# Shaping a nanobody interface against an Anaerococcus protein

The target was a putative Se/S carrier protein-like domain-containing protein from Anaerococcus, or possibly one domain of it.

Target sequence: MLGEDFVLFSFEKFEDPAAALDKLKNFDKARLIPLPPEIDAGCGYALRIREKDLTKALAILEESDYDGIFLMERDKNGRRVISSYVF

Starting nanobody (VHH): EVQLVESGGGVVQPGGSLRLSCAASGFTIRQYVMYWYRQAAGIERELIASILNRGIIYYVDSVKGRFTISRDNSENTMYLQMNSLRAEDTGLYYCAAKRPKGSFSSGVESMDYWGQGTLVTVSS

Here is the predicted structure of the unmutated complex.
């Protein structure tokens, strides 16, 4: 509930986020969000999923479907922290 | 040079247990998403479990509560503990590794590695 972490996929091309979301349409809480300013990418939208769903998402998405992967979490003060995903 | 080798398959009665191993060489499994797939005769290969370093684990519904995926980074080996085995669990079990494209690897193609499989037969 509290402290649920998310993963963001970034994109280079405008049309790619909607196509990627369509492949993950049955994932709970999957949605497009405006690209956070911490992320430098060609497209201004990111695809958000729950972190717990990442390995399942990666079994569905192809490498050409996205550009980068980021972790979105909260620090001890409740502030949003975004970093490159470390596997 | 990269190699994934499954072992631990065999013949077991319904209700029995087996422990599969997936030993990796040529790369460090910690940095990869590790998967178990199975393939029964005449059926498409099915993803059944996965694990990655941050402790994210997935199981398909048909194996939840019976199968446990784990890894030992010091031995560079992933495991699948299979308990309460059923006839429908019969099949060829594959491990696989995927390093997804990310910010550290942007522009570099990631590679899927597959093992050759180990056979599990559940029969009375």
């Amino acid at each position: 509930m509290l402290g649920e972490d998310f993963v963001l996929f970034s994109f280079e091309k405008f049309e790619d986020p909607a196509a990627a979301l369509d492949k993950l349409k049955n994932f709970d809480k999957a949605r497009l969000i405006p690209l956070p300013p911490e992320i430098d990418a060609g497209c201004g939208y990111a695809l958000r999923i729950r972190e717990k769903d990442l390995t399942k998402a990666l079994a569905i998405l192809e490498e050409s479907d996205y550009d980068g992967i980021f972790l979105m979490e909260r620090d001890k003060n409740g502030r949003r922290v975004i970093s490159s995903y470390v596997f | 040079e990269v190699q994934l080798v499954e072992s631990g398959g065999g013949v077991v009665q319904p209700g029995g247990s087996l422990r599969l191993s997936c030993a990796a060489s040529g790369f460090t499994i910690r940095q990869y998403v590790m998967y178990w797939y199975r393939q029964a005769a005449g059926i498409e290969r099915e993803l059944i479990a996965s694990i990655l370093n941050r402790g994210i684990i997935y199981y398909v519904d048909s194996v939840k509560g019976r199968f446990t995926i784990s890894r030992d980074n010091s031995e560079n080996t992933m495991y699948l503990q299979m308990n309460s085995l059923r006839a429908e669990d019969t099949g060829l079990y594959y491990c696989a590794a995927k390093r997804p494209k990310g910010s550290f690897s942007s522009g570099v193609e990631s590679m899927d590695y597959w093992g050759q499989g180990t056979l599990v037969t559940v029969s009375s």

Numbering runs sequentially along each chain and follows no antibody scheme. All structures, and the effects of every sequence change, were computed rather than measured.

The site centered on a helical stretch of the target, from E51 to E63, and the nearby target aromatics Y66, Y85 and F87. In the starting model, the binder's CDR1 and CDR2 gathered around target T55, while CDR3 reached toward target L58, E63 and Y66.

Each variant was made from the best design so far, the incumbent, and compared with it. Residues below belong to the binder unless marked as the target's.

## The surface around target T55 and F87

V33E altered a CDR1 valine that rested against target T55 and F87. As a result, predicted affinity fell, and the starting design stayed. The variant had no reliable pose, but a carboxylate would plausibly be costly to bury beside an aromatic ring.

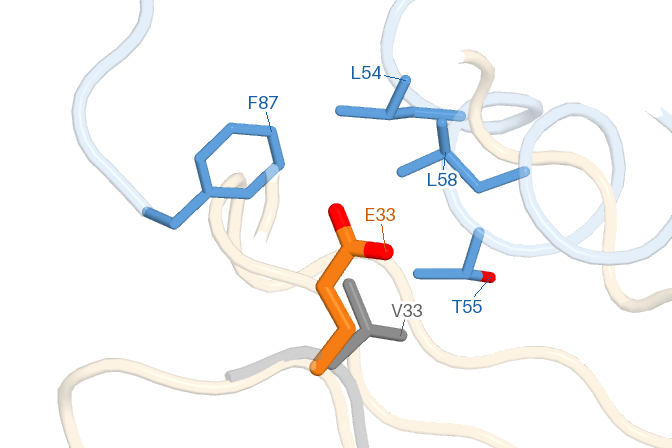
V33E laid onto the earlier pose near target L54, T55, L58 and F87, with the old side chain gray, the new one orange and target residues blue. In every panel, a dashed line is a polar contact in that particular model; the description keeps to bonds found in a majority of the models.

Q31W+S50I replaced a glutamine that grazed target F87 and a serine hydrogen-bonded to target T55. Bearing both, the binder was predicted to bind less strongly, and they were dropped. Its placement was uncertain. Isoleucine cannot supply the serine's hydrogen bond, although the bulky tryptophan could also have been responsible.

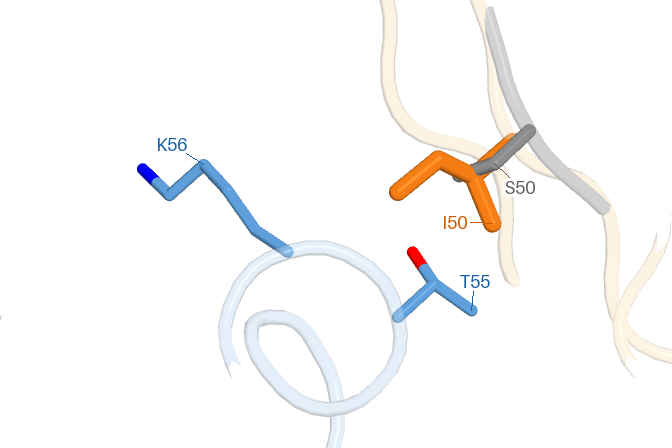
S50I laid onto the earlier pose, beside target T55 and K56.

N53T+P100L changed an asparagine at the edge of target F87 and a proline packed against target L58 and F87. The modelled interface was worse than the incumbent's, so neither was kept. No dependable pose emerged. Losing proline's backbone constraint may have loosened CDR3, but the two effects could not be separated.

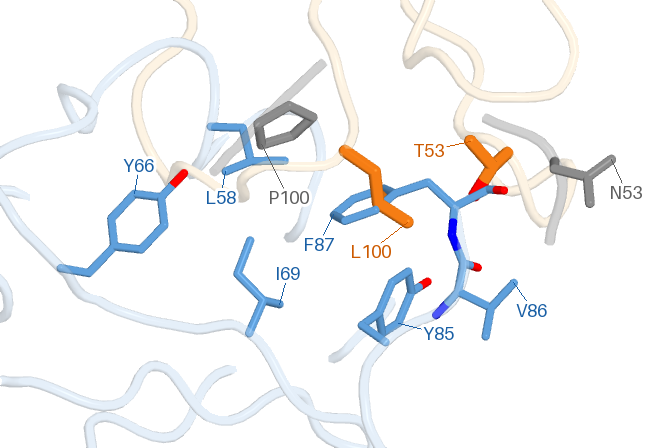
N53T+P100L laid onto the earlier pose, with target L58, Y66, I69, Y85 and F87.

## CDR3 beside target L58 and A59

K98F+E109Y replaced a lysine that hydrogen-bonded to the backbone of target L58 and L61, and a glutamate with no lasting contact. Predicted affinity was neither gained nor lost, and the incumbent remained. F98 lay against target L58, while Y109 found no steady partner. Added packing by S50, L52 and P100 may have offset the loss of hydrogen bonds, including one from R54 to target Y85.

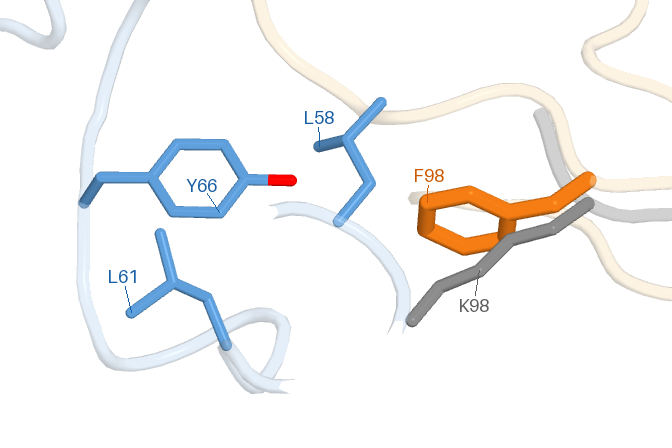
K98F with target L58, L61 and Y66.

D112F put an aromatic ring where an aspartate had made no steady contact. With this substitution, the binder was expected to bind more strongly, and it became the incumbent. F112 packed against target A59, and Y35 gained a hydrogen bond to that residue's backbone. S50 and K101 added packing on target T55 and D67, respectively. Alanine's small side chain leaves room for a ring to approach a helix, and covering that surface probably helped.

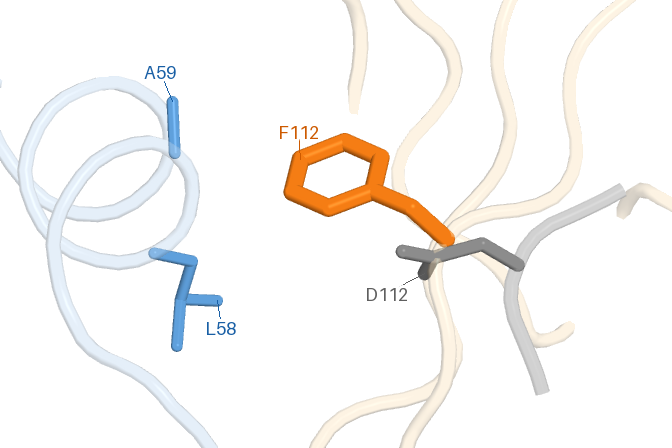
D112F with target L58 and A59.

## CDR2 along the helix and CDR3 near the strand

S50N+Y58W+F104L changed the serine bonded to target T55, a tyrosine lying against target K56, and a phenylalanine without a stable contact. The predicted interface was far worse than the incumbent's, and the variant was discarded. It could not be placed with confidence. Two larger side chains may have crowded the helix, though no contacts were available to confirm this.

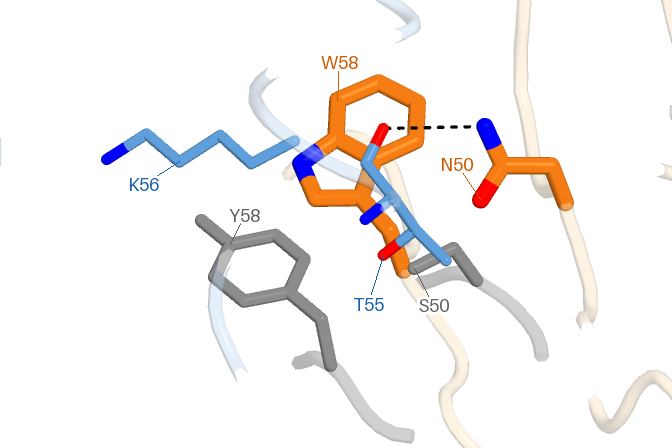
S50N+Y58W with target T55 and K56.

G55R added a long, positive side chain where glycine had no regular partner. Computed affinity stayed about level, so the incumbent was retained. R55 formed a salt bridge with target E51, but R54 lost its own, and S50 and L52 lost packing on target T55. One arginine had apparently taken over its neighbor's job.

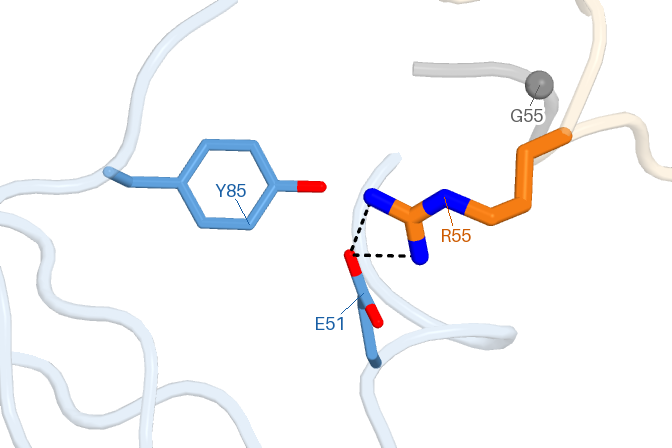
G55R with target E51 and Y85.

Y58Q+F112Y altered the rings resting on target K56 and A59, respectively. Carrying this pair, the binder was predicted to bind far less strongly, and neither was adopted. There was no trustworthy pose. Removing one ring and adding a polar hydroxyl to the other could each have weakened packing along the helix.

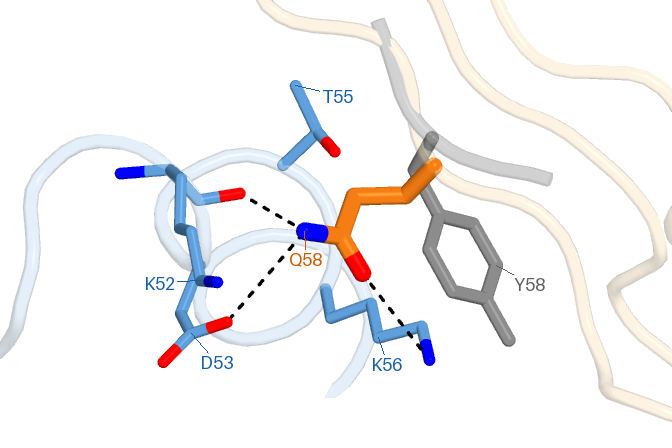
Y58Q with target K52, D53, T55 and K56.

G55R+I56V+G102L revisited the unengaged G55, shortened an isoleucine touching target E51 and K52, and replaced a glycine that brushed target Y85. The computed interface was better, and this variant became the incumbent.

L102 packed against target I69 and F87, V56 kept the isoleucine's partners, and R55 again took target E51 from R54. R54 also left target Y85, which gained a hydrogen bond with N53, and the K101 backbone bonded to target Y66. Since G55R alone had changed little, leucine covering a hydrophobic patch was an attractive explanation, although this variant did not isolate it.

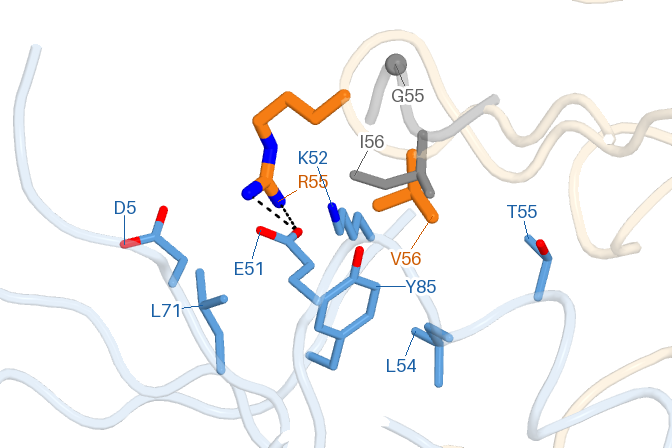
G55R+I56V with target residues including D5, E51, K52 and Y85.

L52I+E109N changed a leucine contacting target L54, Y85 and F87, and the glutamate that lacked a steady partner. As a result, predicted affinity rose, and both were carried forward. I52 touched target L54, T55 and F87, while N109 remained unengaged. V33 regained packing on target F87 and S110 its hydrogen bond to target E63, though N53 lost its bond to target Y85 and V56 its contact with target K52. Branching nearer the backbone may have suited the helix, or removing a negative charge may have helped near the acidic target E63.

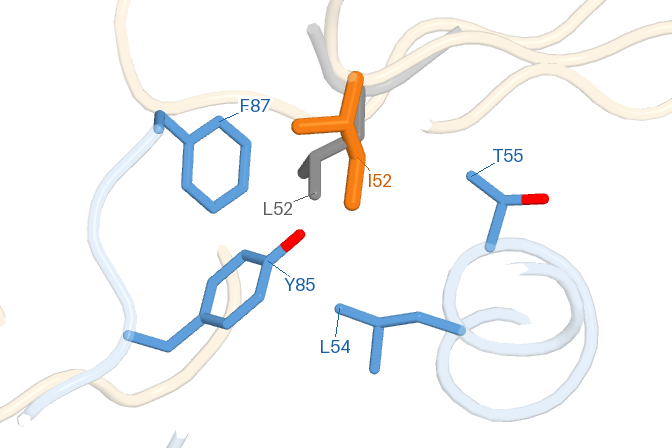
L52I with target L54, T55, Y85 and F87.

I52L+V56I+L102G restored three starting residues. I52 had touched target L54, T55 and F87; V56, target E51; and L102, target I69 and F87. With these reversions, the binder was expected to bind much more weakly, and the incumbent stood. I56 still reached target E51, but L52 packed only on target Y85 and F87, and G102 held no steady contact. A salt bridge from R55 to target D5 also disappeared. Thinner hydrophobic packing across both loops was a likely cause.

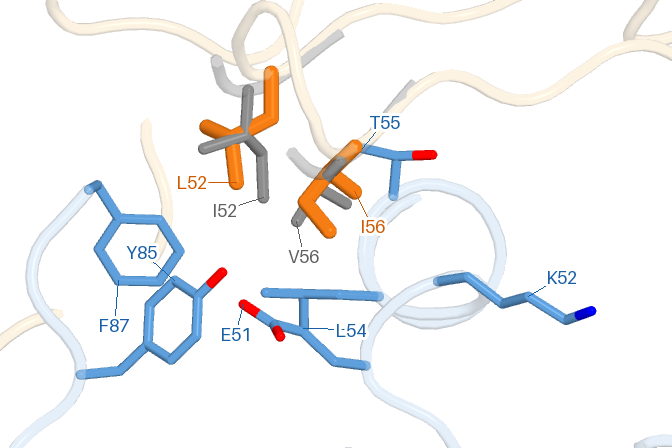
I52L+V56I with target E51, K52, L54, T55, Y85 and F87.

## The rim of the site

N53T+G107S changed two peripheral residues, one skimming target Y85 and F87 and the other target E63. The modelled interface was much poorer than the incumbent's, and the pair was rejected. T53 still brushed target F87, S107 had no steady contact, and S110 lost packing on target E63. These small shifts did not explain so large a drop. Asparagine and glycine both tolerate unusual backbone angles, so loop shape may have mattered.

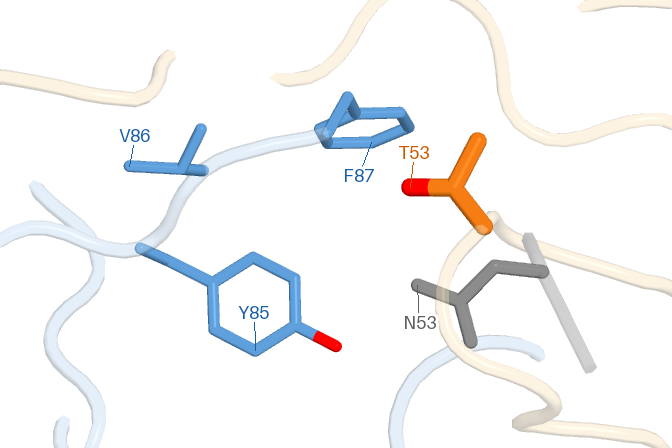
N53T with target Y85, V86 and F87.

Y58Q+S103D+G107E replaced the tyrosine on target K56 and two residues lightly touching target S84 and E63, respectively. Much predicted affinity was lost, leaving the incumbent in place. Q58 hydrogen-bonded to target D53 and the backbone of target K52, D103 grazed target D67 and G68, and E107 found no partner. S110 lost its bond to target E63. The new polar contacts apparently could not make up for the missing ring, the added acids near an acidic surface, or both.

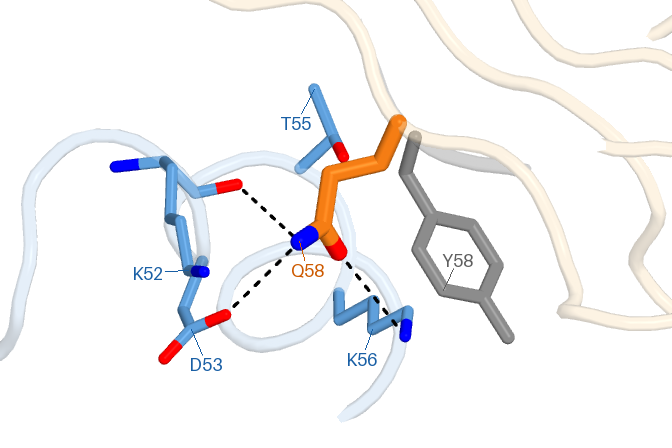
Y58Q beside target K52, D53, T55 and K56.

## CDR3 across target L58, Y66 and I69

P100V+K101H changed the proline on target L58 and F87, and a lysine that packed along target E63, Y66 and D67 while bonding to the backbone of the first two. Bearing both, the binder was predicted to bind far less strongly, and neither was kept. V100 retained only target L58, and H101 only target E63, to which it hydrogen-bonded. Histidine probably lacked the reach to span this surface, although losing proline could also have contributed.

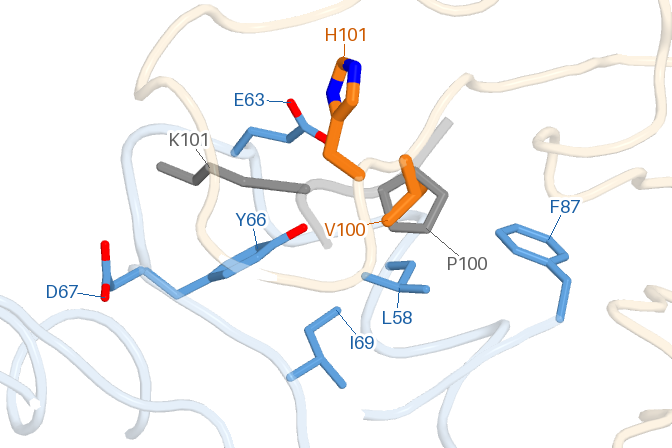
P100V+K101H with target L58, E63, Y66, D67, I69 and F87.

L102G, on its own, removed the side chain lying against target I69 and F87. The predicted interface was far worse than the incumbent's, so leucine stayed. G102 merely grazed target D67, and S110 lost its hydrogen bond to target E63. This single substitution isolated the value of L102, which probably both buried nonpolar surface and made the loop less flexible.

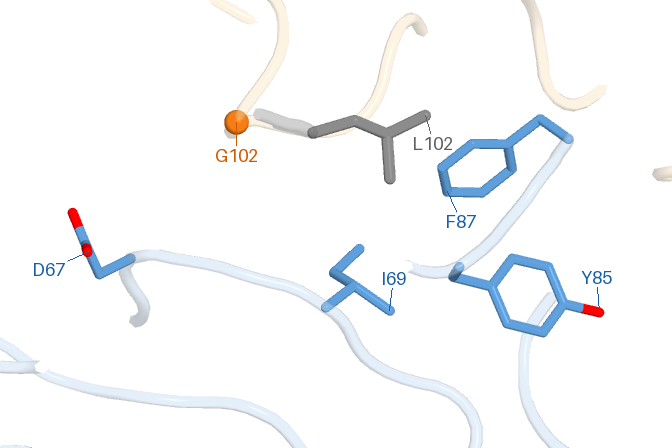
L102G with target D67, I69, Y85 and F87.

I51T+K98F replaced an isoleucine in marginal contact with target T55 and the lysine bonded to the backbone of target L58 and L61. Computed affinity dropped sharply, and the variant was set aside. T51 remained marginal, while F98 traded the hydrogen bonds for packing on target L58. K98F had been tolerated alongside E109Y, so either I51T disturbed the support for CDR2 or the lysine perhaps mattered more in this setting.

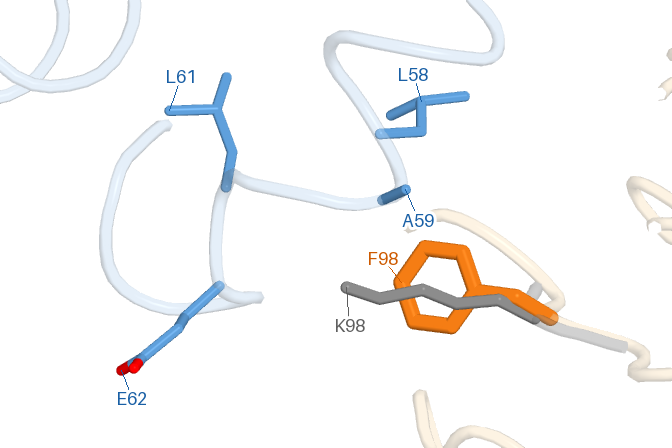
K98F with target L58, A59, L61 and E62.

L102G+S110G removed the leucine on target I69 and F87 and the serine hydrogen-bonded to target E63. With both glycines, the binder was expected to bind far more weakly, and the incumbent held. G102 had no lasting contact, G110 scarcely reached target E63, and V33 lost target F87. Losing leucine had already been enough for a large decline, so the serine's share remained unknown.

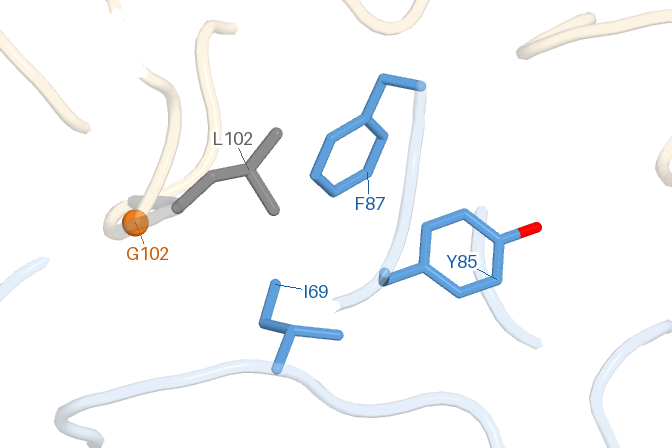
L102G with target I69, Y85 and F87.

Y58D+P100L+K101T changed the tyrosine on target K56, the proline on target L58 and F87, and the lysine spanning target E63, Y66 and D67. The modelled interface fell far below the incumbent's, and none was retained. D58 formed a salt bridge with target K56, and L100 spread over target L58, I69, Y85 and F87. However, T101 only packed on target E63, and L102 lost target I69. The two leucines may have competed for one patch, while threonine seemed too short to replace the lysine's hydrogen bonds.

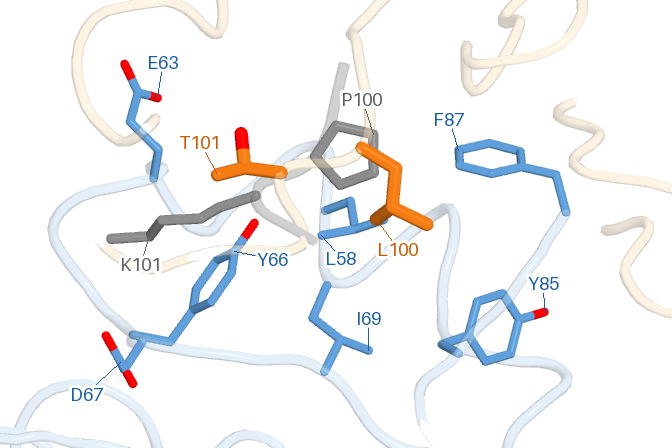
P100L+K101T with target residues including L58, E63, Y66, I69 and F87.

## The whole interface

The best design carried L52I+G55R+I56V+G102L+E109N+D112F. It was predicted to bind far better than the start, with a confidently modelled interface.

Final sequence: EVQLVESGGGVVQPGGSLRLSCAASGFTIRQYVMYWYRQAAGIERELIASIINRRVIYYVDSVKGRFTISRDNSENTMYLQMNSLRAEDTGLYYCAAKRPKLSFSSGVNSMFYWGQGTLVTVSS

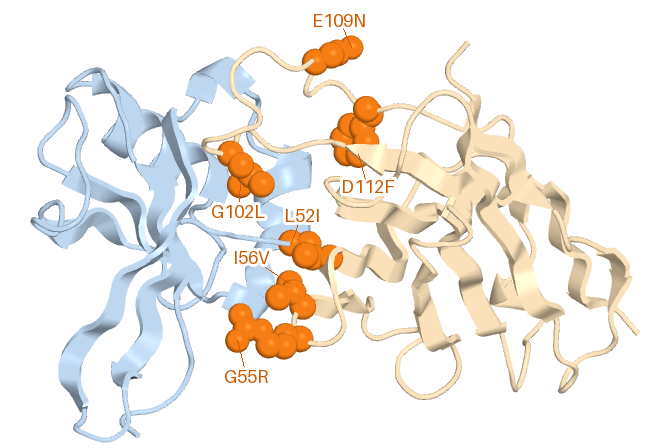
The final complex, with the target pale blue, the binder pale orange and side chains that differ from the start as orange spheres.

The predictions favored nonpolar coverage of two target surfaces: leucine at binder position 102 against target I69 and F87, and phenylalanine at 112 against target A59. Single substitutions supported both. V33, I52 and P100 completed the packing around target F87, and Y58 laid a ring against target K56.

Around this core, the favored design placed hydroxyl groups at Y35, S50 and S110, long lysines at 98 and 101 to reach the target's backbone, and a CDR2 arginine beside target E51. Adding a second arginine there brought no predicted gain by itself.

The predictions argued most directly against glutamate at 33 and glycine at 102. Every variant that replaced S50, N53, Y58, P100, K101 or G107 also fared worse, though always with other substitutions present. Overall, they favored covering the target's hydrophobic patches while preserving the hydrogen bonds and loop residues that surrounded them.